# Fitting a minibinder to a clostridial NUDIX hydrolase

The binder covers a short helical stretch and the adjoining loop of a NUDIX hydrolase from Clostridia, a surface where nonpolar side chains lie among acidic ones. It is a 77-residue minibinder that meets this surface with its second and fourth helices. All structures, and the effect of every replacement, are computed predictions rather than measurements.

Target sequence: MIDKPFAGRVFTVEVHAVTLPDGQVSEREIVRHSGGACVLAIDADRRVAMVRQYRKALDRVMLEIPAGKLEPGEDPLDCARRELSEETGLTARCYQKLATLNPSPGYCSETLHLYLATDLTAGKAHLDQGEFLTCEWVPLDELLAMIDLDQIGDAKTLAALLTACRRIDQDPTLIRS

Starting binder: SAMSFREELAANSGLDSEAAVELMYKRLIELIVAGGSFSEEEREDLREILEFVKSMPEELFQGSKEIVIQIIERMLQ

The two are predicted to dock like this:
Amino acid sequence: MIDKPFAGRVFTVEVHAVTLPDGQVSEREIVRHSGGACVLAIDADRRVAMVRQYRKALDRVMLEIPAGKLEPGEDPLDCARRELSEETGLTARCYQKLATLNPSPGYCSETLHLYLATDLTAGKAHLDQGEFLTCEWVPLDELLAMIDLDQIGDAKTLAALLTACRRIDQDPTLIRS
Amino acid sequence: SAMSFREELAANSGLDSEAAVELMYKRLIELIVAGGSFSEEEREDLREILEFVKSMPEELFQGSKEIVIQIIERMLQ
């Protein structure tokens, strides 16, 4: 039995009745989310394109990598390219998959596809109507110091910074062009 | 500007604790990025940051107070 007490623009809530191994019935509260793609874009000077975005769920501005929701049928890499361009105006010639994330698997179906983007060219940002964010370049070493000080609280951003650092350490030519 | 980091931190500590914490993090990040061999002036900045953090309430650091203290203590070794 699946109940659907809420269906919104961003996610749907489902309540599943499940039978446990001992025969007892329990409920599982599930958030259905279409998922997204995120991109860590880094230039030859080791600067990362970051956005600052107000997050109503936390009532604060958060420093994050560019990210957005998959459109129906959209390939995750195409989503990453689109969101990078829309939020920062950047185009990257090289993409490398860093990870596939499930940020909250205890209750949410969200899957995030995480990419490293290099060989960057600047252009104009094209924010959607109602989007208010700012873009800034931040040196990678500064972001890592922020991680050390527990100043990066966005999970996808933390994952991207750490996985990208491992890839760059293994092959420094990834960011030289 | 003639005001040193330590003078600016002291000025904000008495007036706006949140601004003082932001100033402290900014300086500490700069010192972490700079790395290893600190000048005497940089070491004095670290000592003042350490005293500031120890003197301030835990809620200003949102659970990170001990992390910050441990990092500074390692940097001063």

On binder helix 2, Y25 lies against target L149 and Q151, hydrogen bonding to the latter. L28, I29 and I32 together cover the target's nonpolar A145, M146 and L149, while I29 also reaches E142 and V33 meets D141 and E142. On helix 4, S64 hydrogen bonds to target D150, I67 rests against that aspartate, and I71 touches D148 and L149.

Each variant is made from the current lead and compared with it, beginning with this design.

## The ends of the target patch

What does V33A do on binder helix 2? The variant is predicted to bind better and becomes the current lead. Alanine keeps valine's contacts with target D141 and E142, although binder Y25 loses its hydrogen bond to Q151. A smaller side chain may sit more comfortably against this acidic end of the target helix.

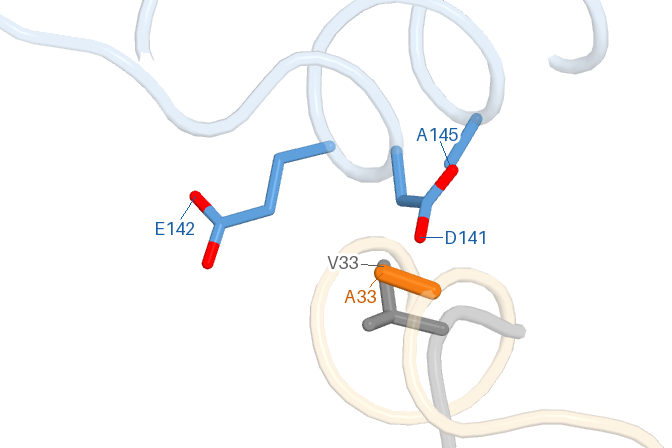
V33A beside target D141, E142 and A145, with the old side chain in gray, the new one in orange and target residues in blue. Throughout, dashed lines are the polar contacts of just the one model drawn; the text follows the consensus of the predictions, so the two can differ.

How does S64K, on helix 4, fare? It ranks worse, so serine stays. In place of serine's hydrogen bond to target D150, lysine bonds to that residue's backbone and lies against it, while binder I71 loses touch with D148. No salt bridge appears: placing a positive charge near an acid does not ensure that they pair.

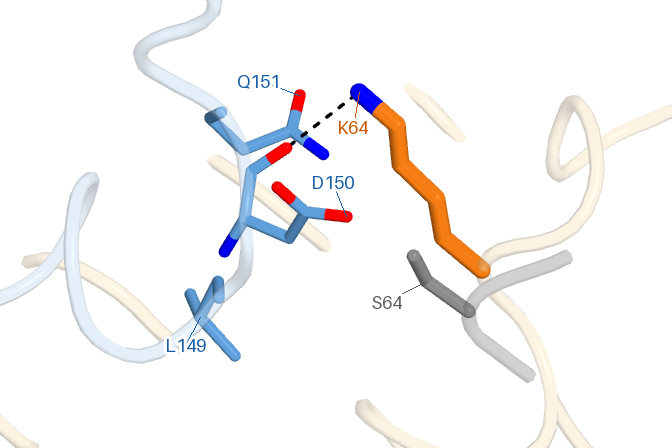
S64K with target L149, D150 and Q151.

What if A33Y on helix 2 comes with Q62E in a binder loop? The pair is computed to be highly unfavorable and is dropped. In the current lead, A33 sits against target D141 and E142 and Q62 grazes R60, but the variant cannot be placed reliably. Tyrosine may be too bulky for the site, though its effect cannot be separated from the glutamate's.

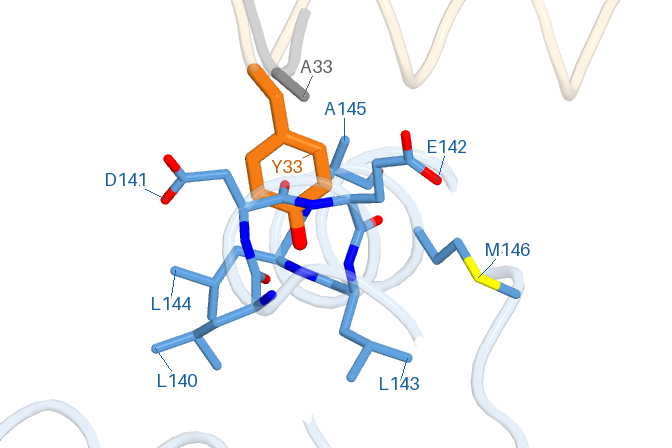
A33Y, laid onto the earlier design's pose, with target L140 through M146.

## The target loop and the binder's N-terminus

What follows from Y25T on helix 2? Predicted binding is worse, and tyrosine is kept. Threonine still touches target Q151 but gives up the contact with L149. Its short side chain probably covers this surface less well than a broad aromatic ring.

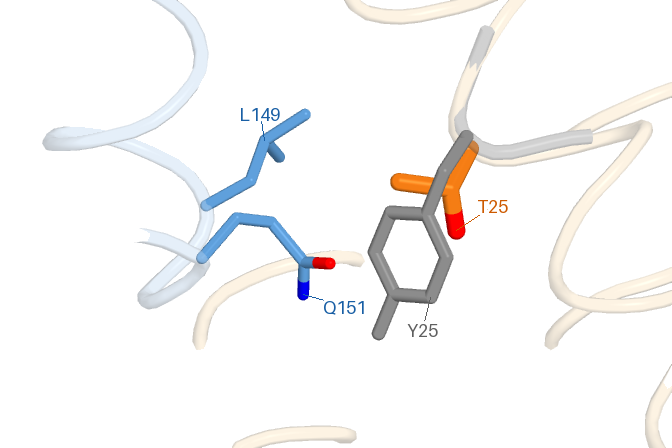
Y25T beside target L149 and Q151.

How does Y25K compare at the same position? It ranks far worse than the current lead and is discarded. Tyrosine lies against target L149 and Q151, whereas the lysine variant has no dependable modelled arrangement. Together with threonine, this suggests that neither a short polar side chain nor a long charged one can stand in for the ring.

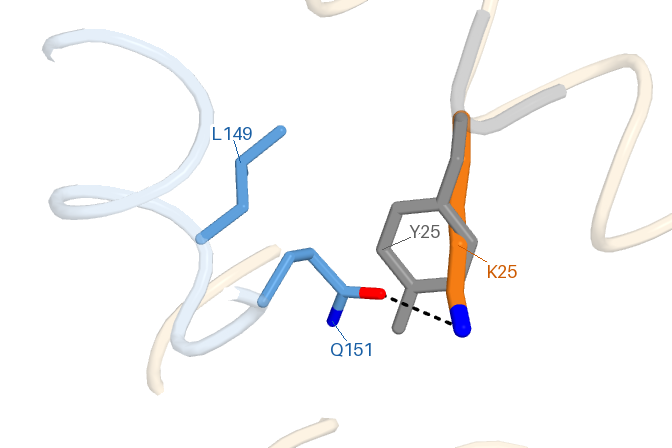
Y25K beside target L149 and Q151.

What about S4T, in a loop near the binder's N-terminus? The ranking is essentially unchanged, and the replacement is not carried forward. Neither serine nor threonine makes lasting contact with the target, which probably explains the indifference.

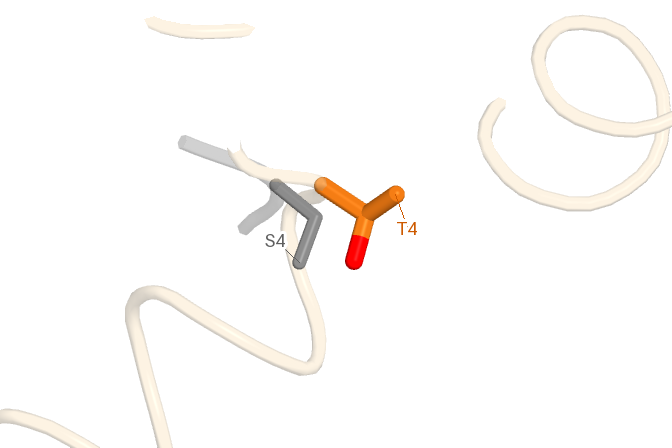
S4T, with no target residue near enough to draw.

## Helix 2 against the target helix

What happens with E30K on helix 2? The replacement is computed to be favorable and joins V33A in the current lead. The glutamate has no steady partner on the target, but lysine forms a salt bridge with E142. Reversing the charge plausibly both adds attraction and removes repulsion from an acidic surface.

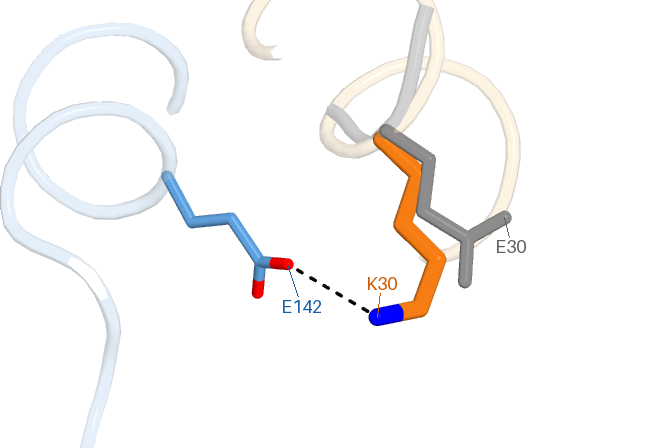
E30K with target E142.

Where does A33G rank? It comes out worse, so alanine remains. Alanine rests against target D141 and E142, while glycine only brushes them and A145. Losing the methyl group probably costs useful packing, and glycine's flexibility may also weaken the binder's helix.

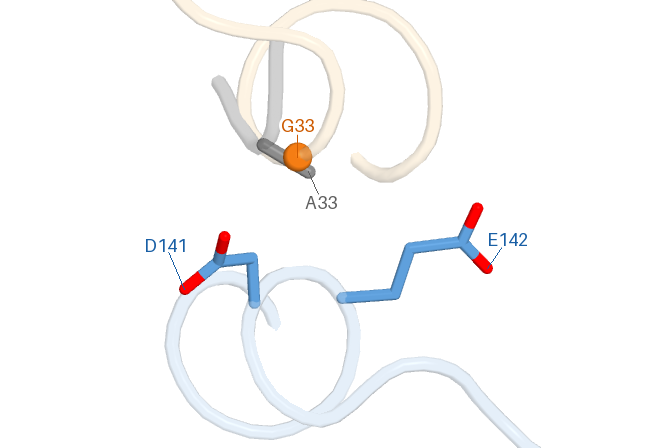
A33G beside target D141 and E142.

And what does A33R do there? This variant is predicted to bind far worse and is set aside. Alanine's fit against target D141 and E142 gives way to a complex too uncertain to interpret. Arginine complements those acids in charge, so the likelier problem is a lack of room.

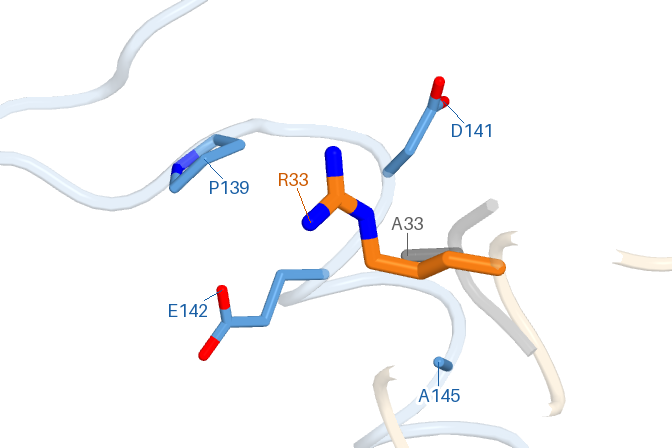
A33R among target P139, D141, E142 and A145.

How does I29L fare, one turn back along helix 2? It ranks far worse, leaving the current lead in place. Isoleucine nestles against target E142 and M146, but with leucine the binder finds no trustworthy placement. The two are equal in size and similarly nonpolar, which points to branching and shape.

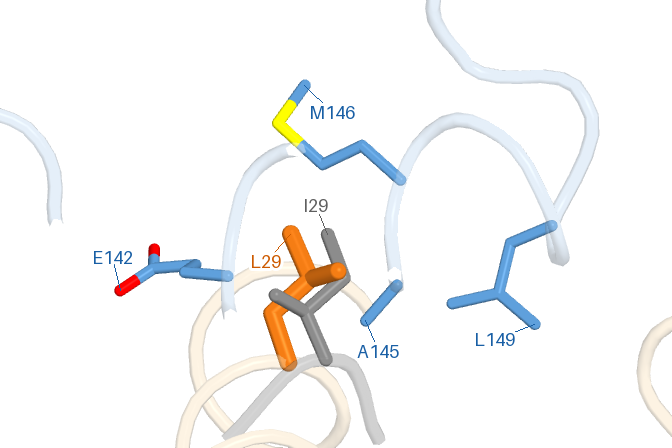
I29L with target E142, A145, M146 and L149.

What is the effect of I29M? It too is computed to be highly unfavorable and is not kept. No reliable geometry emerges to compare with isoleucine's contacts on target E142 and M146. Methionine is nonpolar but unbranched and flexible, again suggesting that hydrophobicity alone is insufficient here.

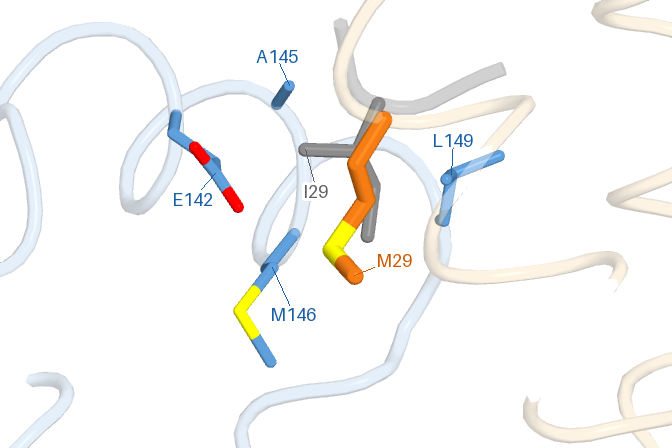
I29M with target E142, A145, M146 and L149.

## Across both binder helices

What happens when I29N on helix 2 accompanies I71Y on helix 4? Predicted binding is far worse, and both are dropped. N29 touches target A145 and M146 instead of E142 and M146, and binder K30 loses its salt bridge, merely resting against E142. Y71 keeps the contacts with target D148 and L149 and adds a hydrogen bond to D148. A polar amide on a nonpolar patch could be costly, but neither replacement is tested alone.

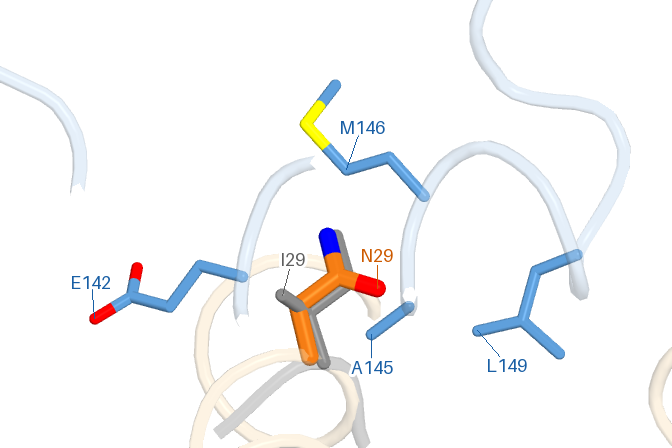
I29N with target E142, A145, M146 and L149.

How do L28R on helix 2 and S64N on helix 4 fare together? The variant ranks far worse and is discarded. In the current lead, L28 covers target L149, and S64 touches and hydrogen bonds to D150; after the change, the binder's position is uncertain. A charge against L149 or a disturbed bond to D150 could each contribute.

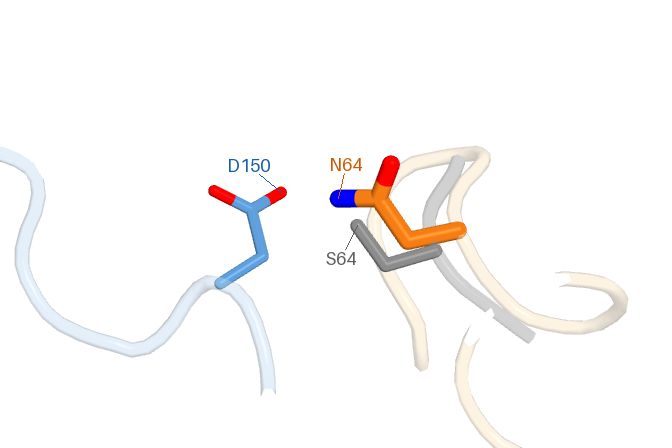
S64N, laid onto the earlier design's pose, beside target D150.

What does A33V do now that the binder carries K30? Restoring valine is computed to be unfavorable, so alanine stays. Both touch target D141 and E142, and the variant even adds contacts from binder I29 to L149 and from I67 to D150. The contacts do not explain the result, but it agrees with the earlier comparison of these two residues.

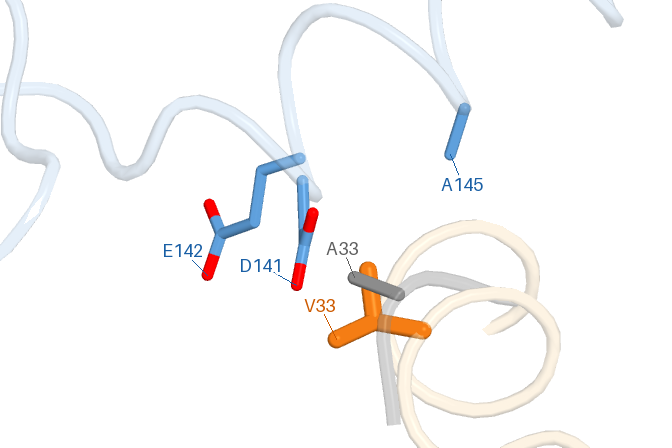
A33V beside target D141, E142 and A145.

What comes of combining I32V on helix 2 with I71K on helix 4? The variant is predicted to bind better, and both replacements enter the current lead. V32 preserves the contacts with target A145 and L149. K71 still lies against D148 and L149 and adds a salt bridge to D148. Elsewhere, binder I67 gains contact with L149 and D150, while Y25 loses L149. Lysine may suit this spot because its hydrocarbon stem packs while its tip pairs with the acid, though the gain belongs to the two replacements jointly.

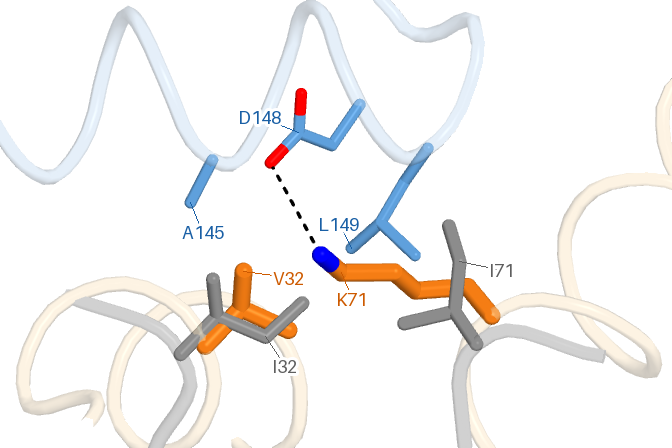
I32V and I71K with target A145, D148 and L149.

## Helix 4 and the binder's loops

How does the loop replacement Q62D perform with I67L on helix 4? The variant ranks about the same and is not adopted. D62 lacks glutamine's faint contact with target R60, L67 keeps L149 but loses D150, and binder Y25 loses its hydrogen bond to Q151. These losses are apparently minor or offset in some way.

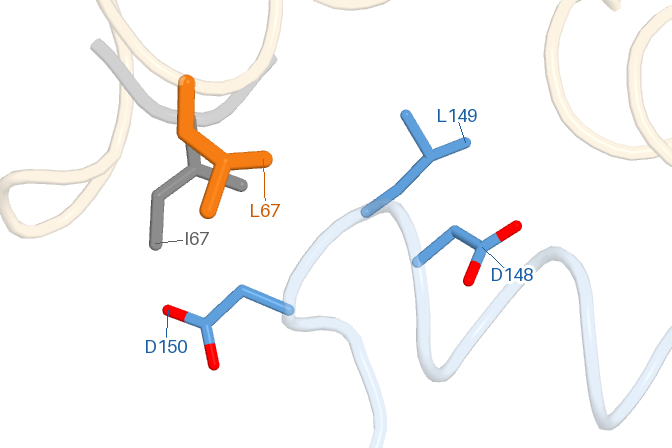
I67L with target D148, L149 and D150.

What if Q62D is paired instead with M3P, in the binder's N-terminal loop? Predicted binding is about level, and the current lead stands. Position 3 has no stable target contact either way. D62 now forms a salt bridge with target R60, which glutamine only skims. That bridge is absent from the other Q62D variant, so it may be too fragile to matter much.

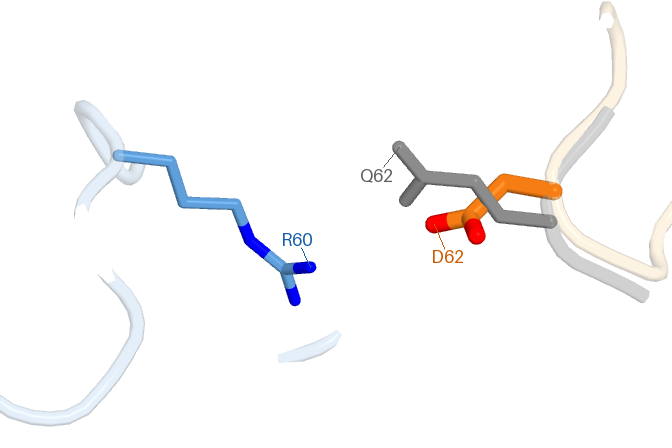
Q62D with target R60.

## What this surface asks of a binder

The best design overall carries E30K, I32V, V33A and I71K. It ranks far better than the starting binder, and its interface is predicted with confidence.

Final binder: SAMSFREELAANSGLDSEAAVELMYKRLIKLVAAGGSFSEEEREDLREILEFVKSMPEELFQGSKEIVIQKIERMLQ

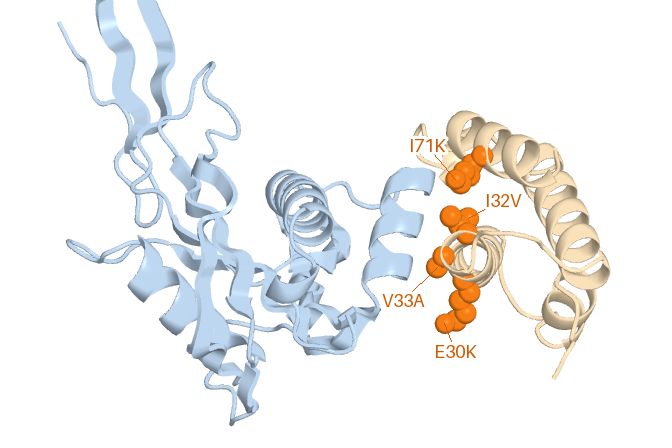
The final complex, with the target in pale blue, the binder in pale orange and side chains that differ from the start as orange spheres.

The predictions favor a nonpolar center, with binder L28, I29, V32 and I67 covering target A145, M146 and L149. Position 29 prefers isoleucine even over close chemical relatives. Position 33 does best with alanine against target D141 and E142, since both smaller and larger residues rank worse. At the target loop, the favored partners among those tried are Y25 for Q151 and the small, hydrogen-bonding S64 for D150.

Around that center, the predictions favor lysines that can reach a target acid: K30 with E142 and, tested only alongside V32, K71 with D148. They argue against adding positive charge indiscriminately, particularly at binder positions 25, 33 and 64, where it displaces a side chain that already appears to fit.